# Reading a minibinder's interface with dUTP diphosphatase

The starting design is a helical minibinder of 77 residues that lies across several strands and loops of dUTP diphosphatase from Succinivibrionaceae.

Starting design: GEAEVEEYAQRFAAGDPGPFNPKMGRILKADKETLERNLRELEELHERVKNDPDMSPDLLMVLRTIIRATRIKLASM

Target: MKVKPLVKDFISPEYKTESAGGMDIYFQEDVTLVAGKDNVVNLGFAAEVPAGHVALLLPRSGAGIKGIGLRNTVGVIDSDYRGEWIAHIVIDEQGDNFAGREIVFKRGERAIQSLIVPVAVETIEIVDELSETARGAGGFGSTK

Co-folded model of the target and the binder:
């Protein structure tokens, strides 16, 4: 996947092993997340998700943090998106994560894990007429 | 768990994203041949990650849900 850094001293996304299917994405700077709020976290890069695929994103559940998620549950990055990857991280009230509690992550800690999954991509073409079929308007045909 | 995967997959295949991002509905908006090809790719991905201790359990559940939903959709086509 082609990756364009948007920050200095960029920490690149990586697969931990050749057999790993999950791509780790790191905090590019120290961040303070507030439980009960929508925390907007810039991930510091743009990328080219392969054609016919999307990237799925979820926060890392490592380090024993409970109730961490994204505002939209699963992030979806389209293959034609060229903007910065941004995570809307939400920490729900669970265990020690009371409302308004601050949780600090350091630069270089794992923020997001991503999977690249296939989707169908259809090109919409506006036409004056459709091809004829043996049934006419009943389906796709071999004549025009 | 598997009960949650089955419940979410049935809803997802029926066009209801349930607890997931509505944009994920596009994963199932394809013809039969495309879904069959995509299912093979998804199953290969699952084989790589299913026993990875570093894999997010939630992300793995999402992947399993997509696979199951794709199979349900294909069975209806």
């Amino acid at each position: 996947m082609k990756v364009k850094p948007l920050v200095k001293d960029f920490i690149s996304p990586e697969y931990k092993t050749e057999s790993a299917g999950g791509m780790d994405i790191y905090f590019q700077e120290d961040v303070t997340l507030v439980a009960g709020k929508d925390n907007v976290v810039n991930l510091g890069f743009a990328a080219e998700v392969p054609a016919g695929h999307v990237a799925l994103l979820l926060p890392r559940s490592g380090a024993g943090i409970k109730g961490i998620g994204l505002r939209n549950t699963v992030g979806v990055i389209d293959s034609d998106y060229r903007g910065e990857w941004i995570a809307h991280i939400v920490i729900d009230e669970q265990g020690d994560n009371f409302a308004g509690r601050e949780i600090v992550f350091k630069r270089g800690e794992r923020a997001i894990q991503s999977l690249i999954v296939p989707v169908a991509v259809e090109t919409i073409e506006i036409v004056d007429e459709l091809s004829e079929t043996a049934r006419g308007a009943g389906g796709f045909g071999s004549t025009k | 768990g598997e009960a949650e995967v089955e419940e979410y997959a049935q809803r997802f295949a029926a066009g209801d994203p349930g607890p997931f991002n509505p944009k994920m509905g596009r994963i199932l908006k394809a013809d039969k041949e495309t879904l069959e090809r995509n299912l093979r790719e998804l199953e290969e991905l699952h084989e790589r990650v299913k026993n990875d201790p570093d894999m997010s359990p939630d992300l793995l559940m999402v992947l399993r849900t997509i696979i199951r939903a794709t199979r349900i959709k294909l069975a209806s086509m």

Every complex described here is a computed model, and every binding outcome is a prediction drawn from such models.

The binder's helix 2 rests on target V74, V76 and V119, while its K23 and R26 form salt bridges with target D78. Helix 3 runs along target L115 to A120. The following loop reaches a polar patch around target D24, R60 and R110, and helix 4 places leucines against target L58 and L115.

Each step is compared with the baseline, the best design so far. Residues belong to the binder unless marked as the target's.

## Step 1: L45Q, D52E and L59V

L45 in helix 3 lies against target G21 and L115, and loop residue D52 grazes target A20. L59 in helix 4 nestles among target L58, Q113, S114 and L115. With all three mutated, predicted affinity falls.

Q45 hydrogen-bonds to the backbone of target I116 and E52 reaches target K16, but V59 loses target S114. Positions 45 and 55 both leave target L115, so lost nonpolar packing may outweigh the new contacts.

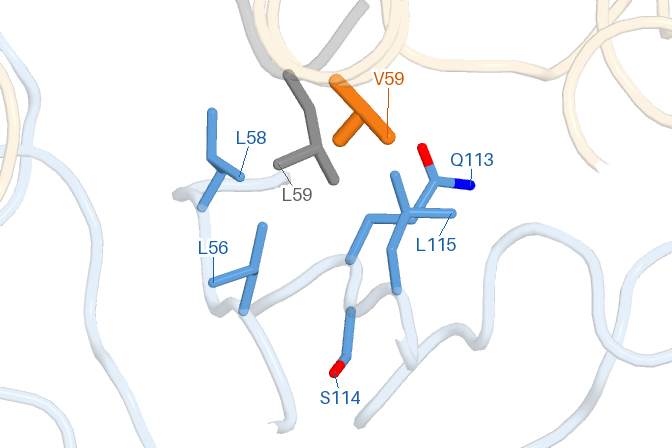
L59V is shown near target L58, Q113 and L115, with the old side chain gray, the new one orange and target residues blue. The close-ups each come from a single predicted structure, whose polar contacts are dashed; only those that persist from model to model count as bonds in the text.

## Step 2: D54N

Loop residue D54 forms salt bridges with target R60 and R110 but sits close to the like charge of target D24. With a neutral amide in its place, predicted affinity is about the same.

N54 hydrogen-bonds to all three and touches target K16. Relief from repulsion may offset the lost salt bridges. The starting design remains the baseline.

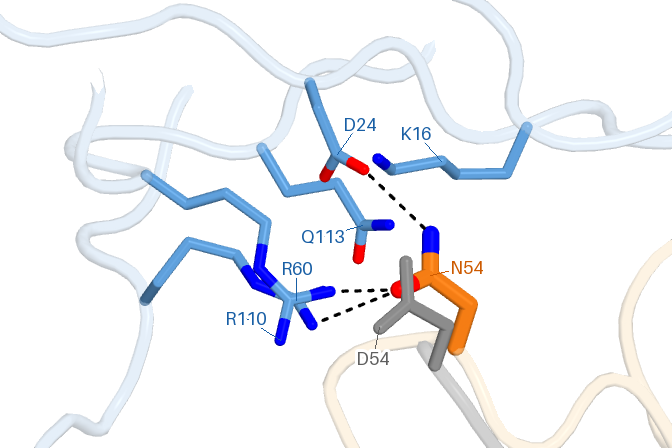
D54N is shown among target K16, D24, R60, R110 and Q113.

## Step 3: E41K, D52Y and D54R

E41 in helix 3 hydrogen-bonds to target H53 and rests on target P118. D52 lies near target A20, and D54 pairs with the two target arginines. The modelled interface deteriorates severely.

The binder cannot be placed reliably. An arginine facing target R60 and R110 would plausibly be repelled, though any of the mutations could contribute.

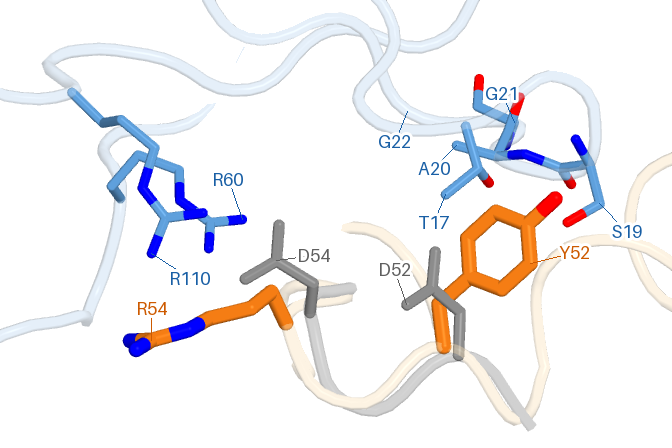
D54R and D52Y are laid onto the baseline pose near target S19, A20, R60 and R110.

## Step 4: E41A

Here E41, with its contacts to target H53 and P118, is trimmed to alanine. Predicted affinity falls.

A41 loses the hydrogen bond and only brushes target P118, suggesting that glutamate's reach, its polar tip or both are useful.

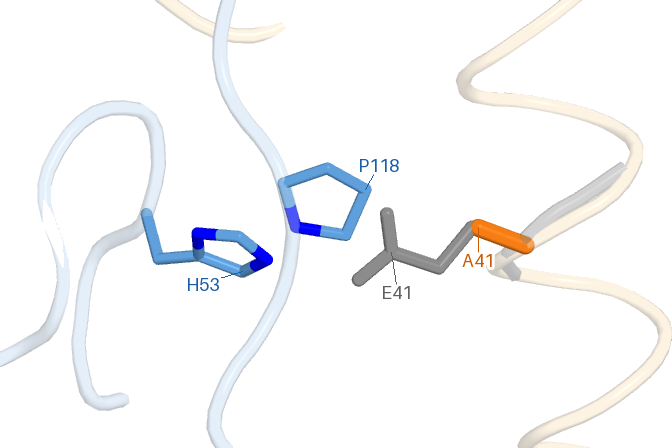
E41A is shown beside target H53 and P118.

## Step 5: N38V, D54N and M55L

N38 in helix 3 touches target P118, D54 occupies the polar patch, and its neighbour M55 lies on target Q113 and L115. The modelled interface improves, and this variant becomes the baseline.

V38 meets target V119 and A120, N54 repeats its hydrogen bonds, and L55 makes only glancing contact. R48 and D52 gain hydrogen bonds to target S19 and T17 respectively, while E41 loses target H53. Valine plausibly suits its nonpolar surroundings. Since D54N alone changes little, the gain likely involves one or both of the other mutations.

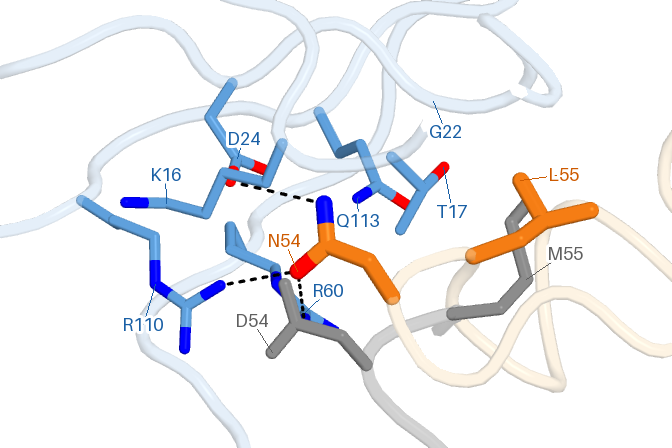
D54N and M55L are shown with target K16, D24, R60, R110 and Q113.

## Step 6: V38T, D52T and L59F

V38 covers target V119 and A120, D52 now hydrogen-bonds to target T17 and S19, and L59 sits against target L58 and L115. Predicted affinity falls steeply.

No dependable pose emerges. Phenylalanine may crowd the leucine's site, while the threonines could disturb both the packing at 38 and the hydrogen bonds at 52.

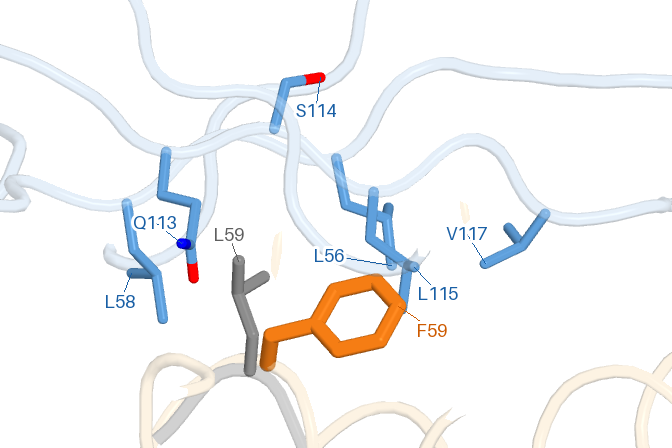
L59F is overlaid on the baseline pose among target L56, L58, Q113 and L115.

## Step 7: M24K, D52F and I66V

M24 in helix 2 rests on target V76, D52 bonds to target T17 and S19, and I66 in helix 4 skims target L56. A large fall in predicted affinity follows.

The binder's position is uncertain. Likely costs include a charge beside a target valine and a phenyl ring that cannot replace aspartate's hydrogen bonds.

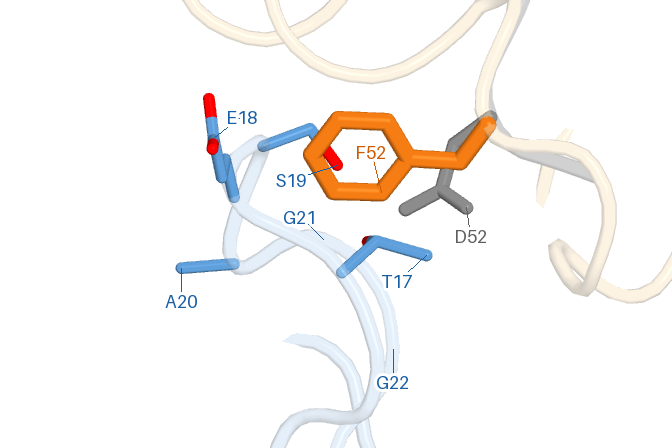
D52F is laid onto the baseline pose beside target T17, E18 and S19.

## Step 8: L63I

L63 in helix 4 leans on target L115. When it is exchanged for its isomer, the modelled interface deteriorates sharply.

I63 retains target L115 and adds target V117, and L45 also gains target L115, so the contacts do not explain the result. Isoleucine branches closer to the backbone and may fit this helix less well. More contacts need not mean a better design.

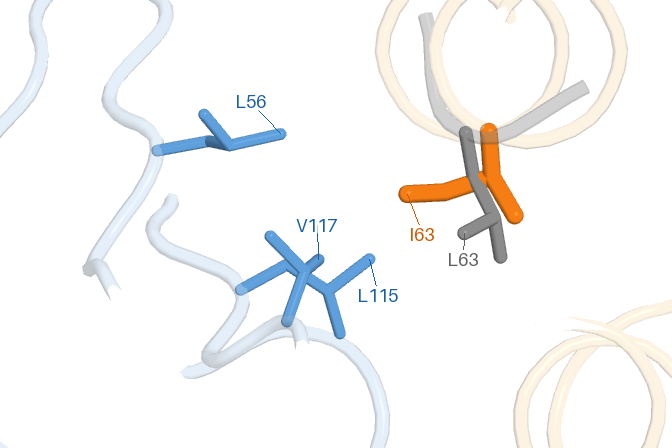
L63I is shown with target L56, L115 and V117.

## Step 9: L42E, D52N and L59E

L42 in helix 3 contacts target P118, D52 holds target T17 and S19, and L59 lies against target L58 and L115. Predicted affinity falls far below the baseline's.

The model offers no trustworthy placement. Burying two carboxylates where leucines sat is a probable cause, since charged groups give up water reluctantly.

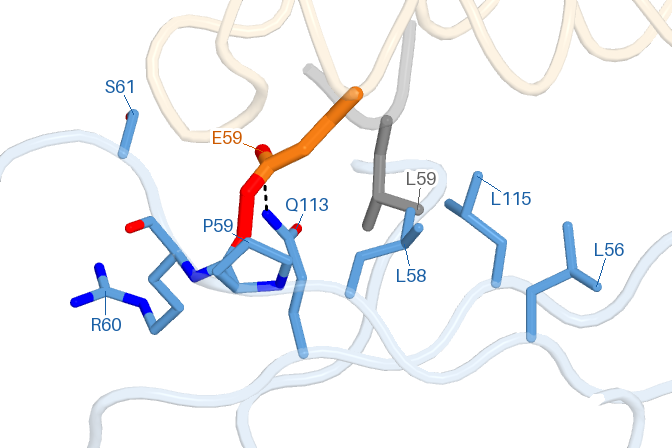
L59E is shown near target L56, L58, R60 and L115.

## Step 10: K29V

K29, in the loop after helix 2, makes marginal contact with target A120. Valine leaves the modelled interface about as good as before.

V29 has no lasting contact with the target, consistent with a peripheral position. The mutation is not kept.

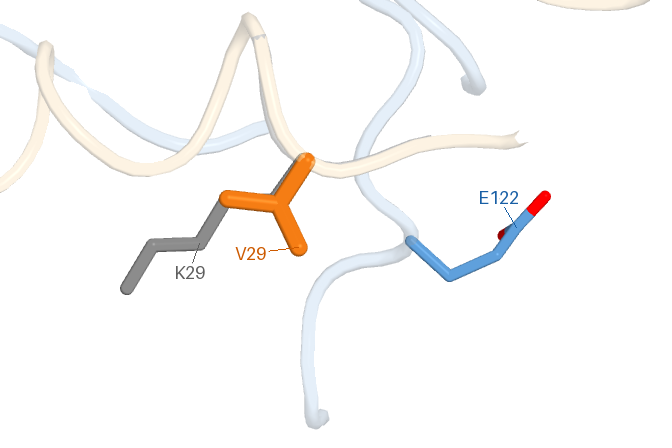
K29V is shown with target E122.

## Step 11: M24G, V38R and L59M

These mutations replace M24 on target V76, V38 on target V119 and A120, and L59 on the patch around target L115. The modelled interface deteriorates greatly.

R38 keeps valine's partners and bonds to the backbone of target V119, and M59 spreads to target L56 and L57 while leaving target Q113. Both G24 and N21 lose target V76. That loss, with glycine's tendency to loosen helices, may contribute, but the effects cannot be separated.

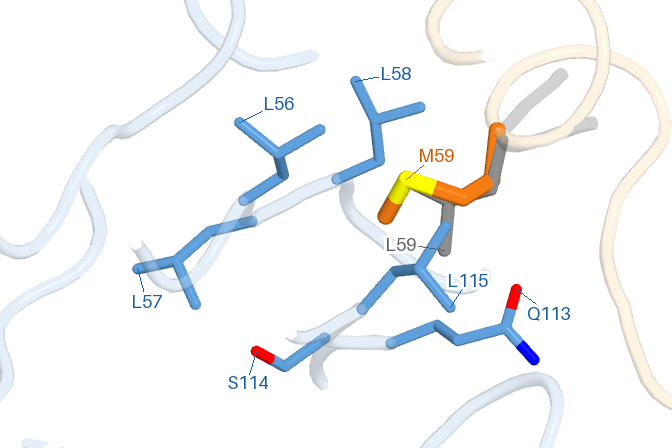
L59M is shown among target L56, L57, L58 and L115.

## Step 12: T70H

T70 in helix 4 has no persistent contact with the target. With histidine here, predicted affinity rises, and T70H joins the baseline.

H70 makes no steady contact either. Elsewhere, P19 trades a backbone hydrogen bond to target T73 for one with the backbone of target V74. The effect may be indirect, as nothing at position 70 accounts for it.

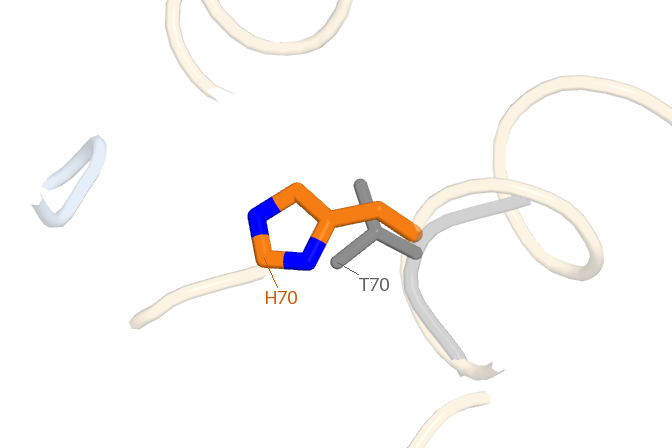
T70H is shown with no target residue close enough to draw.

## Step 13: E41D, L55Y and L59M

E41 rests on target P118, L55 skirts target G21, G22 and Q113, and L59 meets target L58 and L115. Predicted affinity falls heavily.

With no reliable pose, explanations are tentative: aspartate shortens the reach of 41, and tyrosine may crowd the loop. Both variants containing L59M fare badly, but neither isolates it.

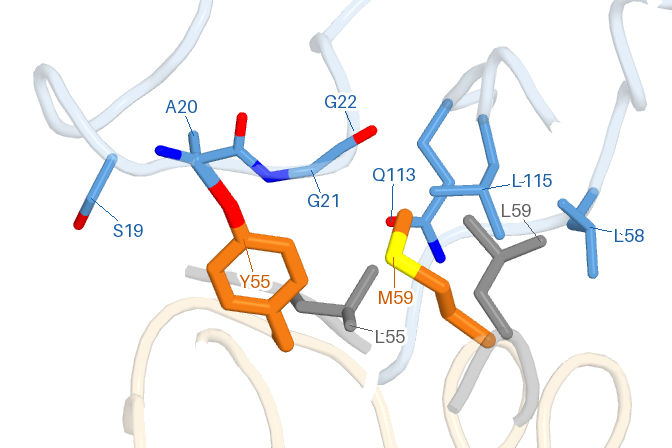
L59M and L55Y are shown near target G21, G22, L58, Q113 and L115.

## Step 14: M24L

In the current baseline, M24 touches target L56 and V76. On changing it to leucine, predicted affinity holds roughly steady.

L24 keeps both partners, suggesting that either nonpolar side chain serves. Some hydrogen bonds rearrange elsewhere, and the baseline retains methionine.

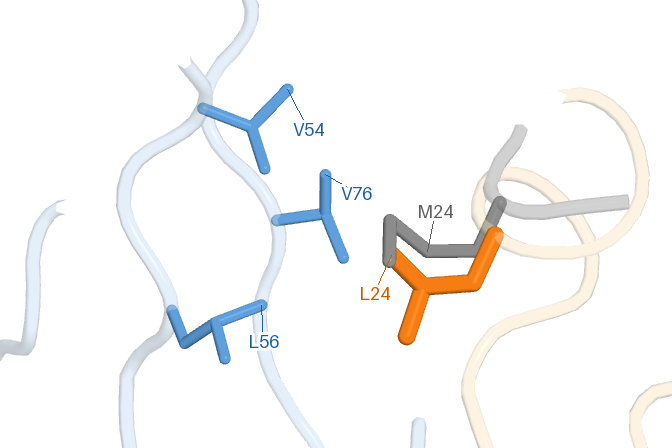
M24L is shown beside target V54, L56 and V76.

## Step 15: I27V, R37N and L42R

I27 in helix 2 lies on target V119. In helix 3, R37 has no regular target partner and L42 meets target P118. The result is a severe deterioration of the modelled interface.

The binder finds no well-defined position. As in step 9, a charge replaces L42, so this site may dislike either sign, although other mutations accompany it both times.

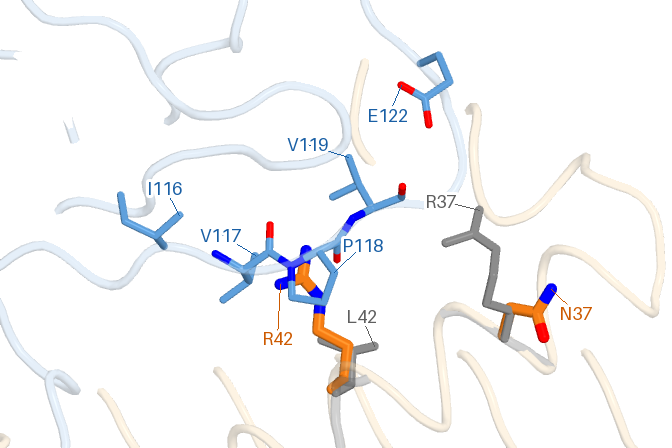
L42R and R37N are laid onto the baseline pose near target V117, P118 and V119.

## Step 16: P17D, G18P and M24L

P17 and G18, in the loop before helix 2, have no steady target contacts, while M24 touches target L56 and V76. Predicted affinity rises, and all three mutations enter the baseline.

D17 and P18 still lack target partners, and L24 keeps target V76. N21 gains a hydrogen bond to the backbone of target V74, K23 meets target V76, and L59 reaches target L56. Because M24L alone makes little difference, the loop changes probably matter, perhaps by restricting the backbone to a useful shape.

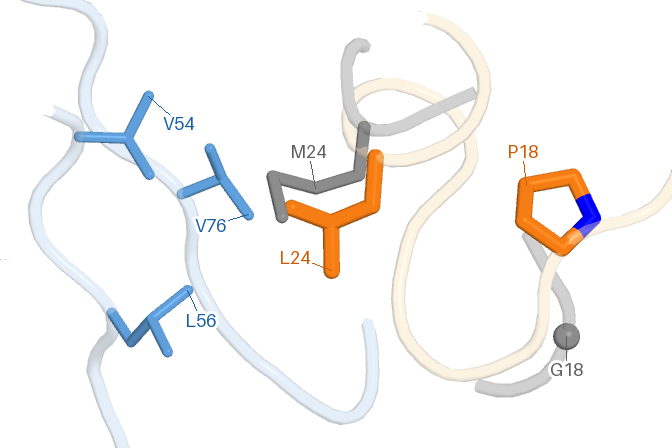
M24L and G18P are shown with target V54, L56 and V76.

## Step 17: F20Y, N54Q and L55Q

Loop residue F20 rests on target V74, N54 hydrogen-bonds to target D24, R60 and R110, and L55 lightly contacts the area around target Q113. Predicted affinity falls by a wide margin.

The binder shifts. Y20 only grazes target N72, and neither glutamine holds a steady contact. The extra methylene at 54 may spoil the hydrogen-bond geometry, though the added polarity at 20 and 55 could also be responsible.

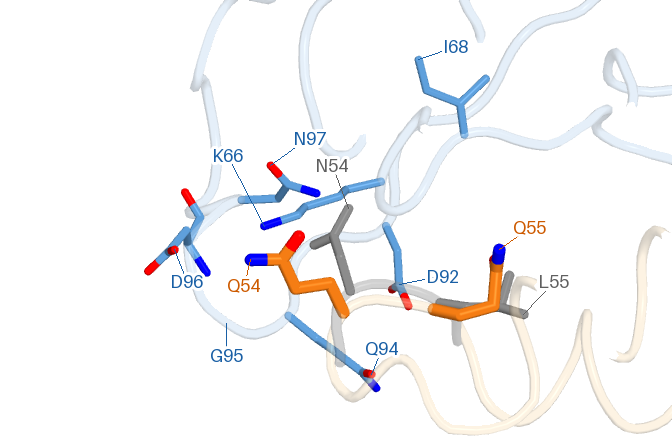
N54Q and L55Q are shown near target K66, I68, D92 and Q94, with the old binder laid onto the new pose.

## Step 18: I27K

I27 provides helix 2 with a nonpolar contact to target V119. With lysine there, the modelled interface deteriorates.

K27 still touches target V119 and forms a salt bridge with target D78, but R26 loses its own bridge to that residue. The new charge seems merely to displace an existing partner, at the price of a hydrophobic side chain.

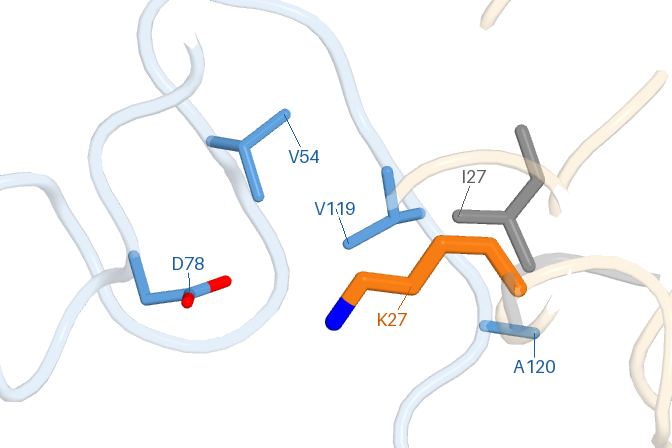
I27K is shown with target V54, D78, V119 and A120.

## Step 19: K23Y

K23 in helix 2 lies across target V76 and pairs with target D78. Predicted affinity falls when it becomes tyrosine.

Y23 instead contacts target V54, V117 and V119 and bonds to the backbone of target P118. The salt bridge disappears, N21 and L24 lose target V76, and N21 loses its bond to target V74. The ring's gains apparently do not repay this disruption.

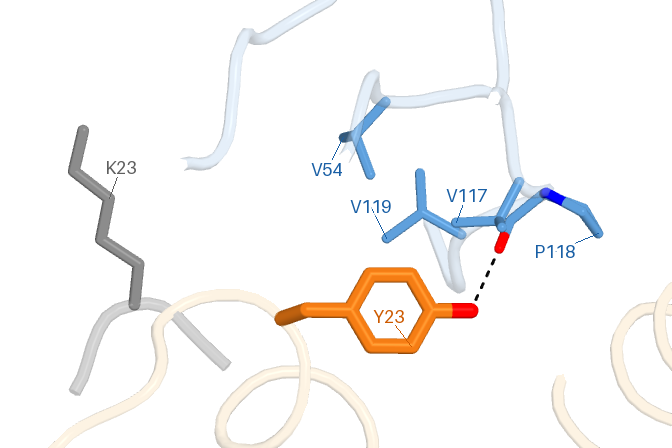
K23Y is shown near target V54, V117, P118 and V119, with the old binder laid onto the new pose.

## The final design and what the target wants

The best design is the baseline set in step 16: GEAEVEEYAQRFAAGDDPPFNPKLGRILKADKETLERVLRELEELHERVKNDPNLSPDLLMVLRTIIRAHRIKLASM

It carries P17D, G18P, M24L, N38V, D54N, M55L and T70H. Its predicted affinity is far above that of the starting design, and its interface is modelled with confidence.

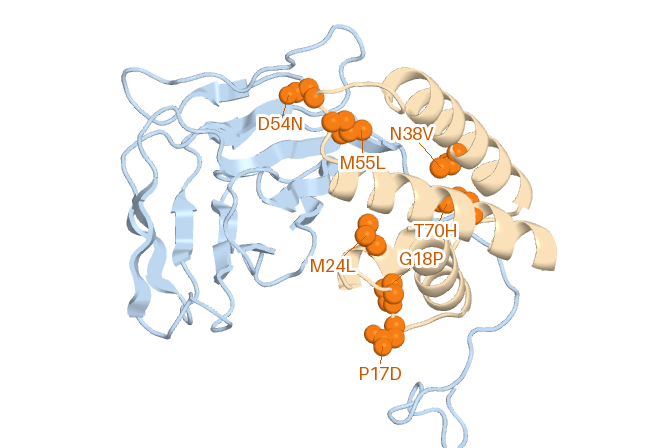
The whole final complex is shown with the target pale blue, the binder pale orange and side chains that differ from the start as orange spheres.

The predictions favor a closely fitted nonpolar face. L59 covers target L56, L58 and L115, supported by L63, where even isoleucine is costly. I27, V38, L42 and L45 follow target V117 to A120, and glutamate at 41 serves better than alanine beside target P118. F20 covers target V74, and either leucine or methionine at 24 suits target V76.

Around this face, they favor precisely placed polar groups. K23 and R26 pair with target D78, N21 bonds to the backbone of target V74, and D52 bonds to target T17 and S19. At 54, a short polar side chain fits the mixed charges of target D24, R60 and R110, with asparagine and aspartate about equal when compared directly. Positions without steady target contacts, such as 70 and probably 17 or 18, can also help.

The models argue against tyrosine at 23 and lysine at 27, whose new contacts displace existing ones. Less certainly, because these mutations come in groups, they discourage charges at 42, glutamine at 45, any tested replacement of L59, glycine or lysine at 24, aromatic rings at 52 and longer side chains at 54.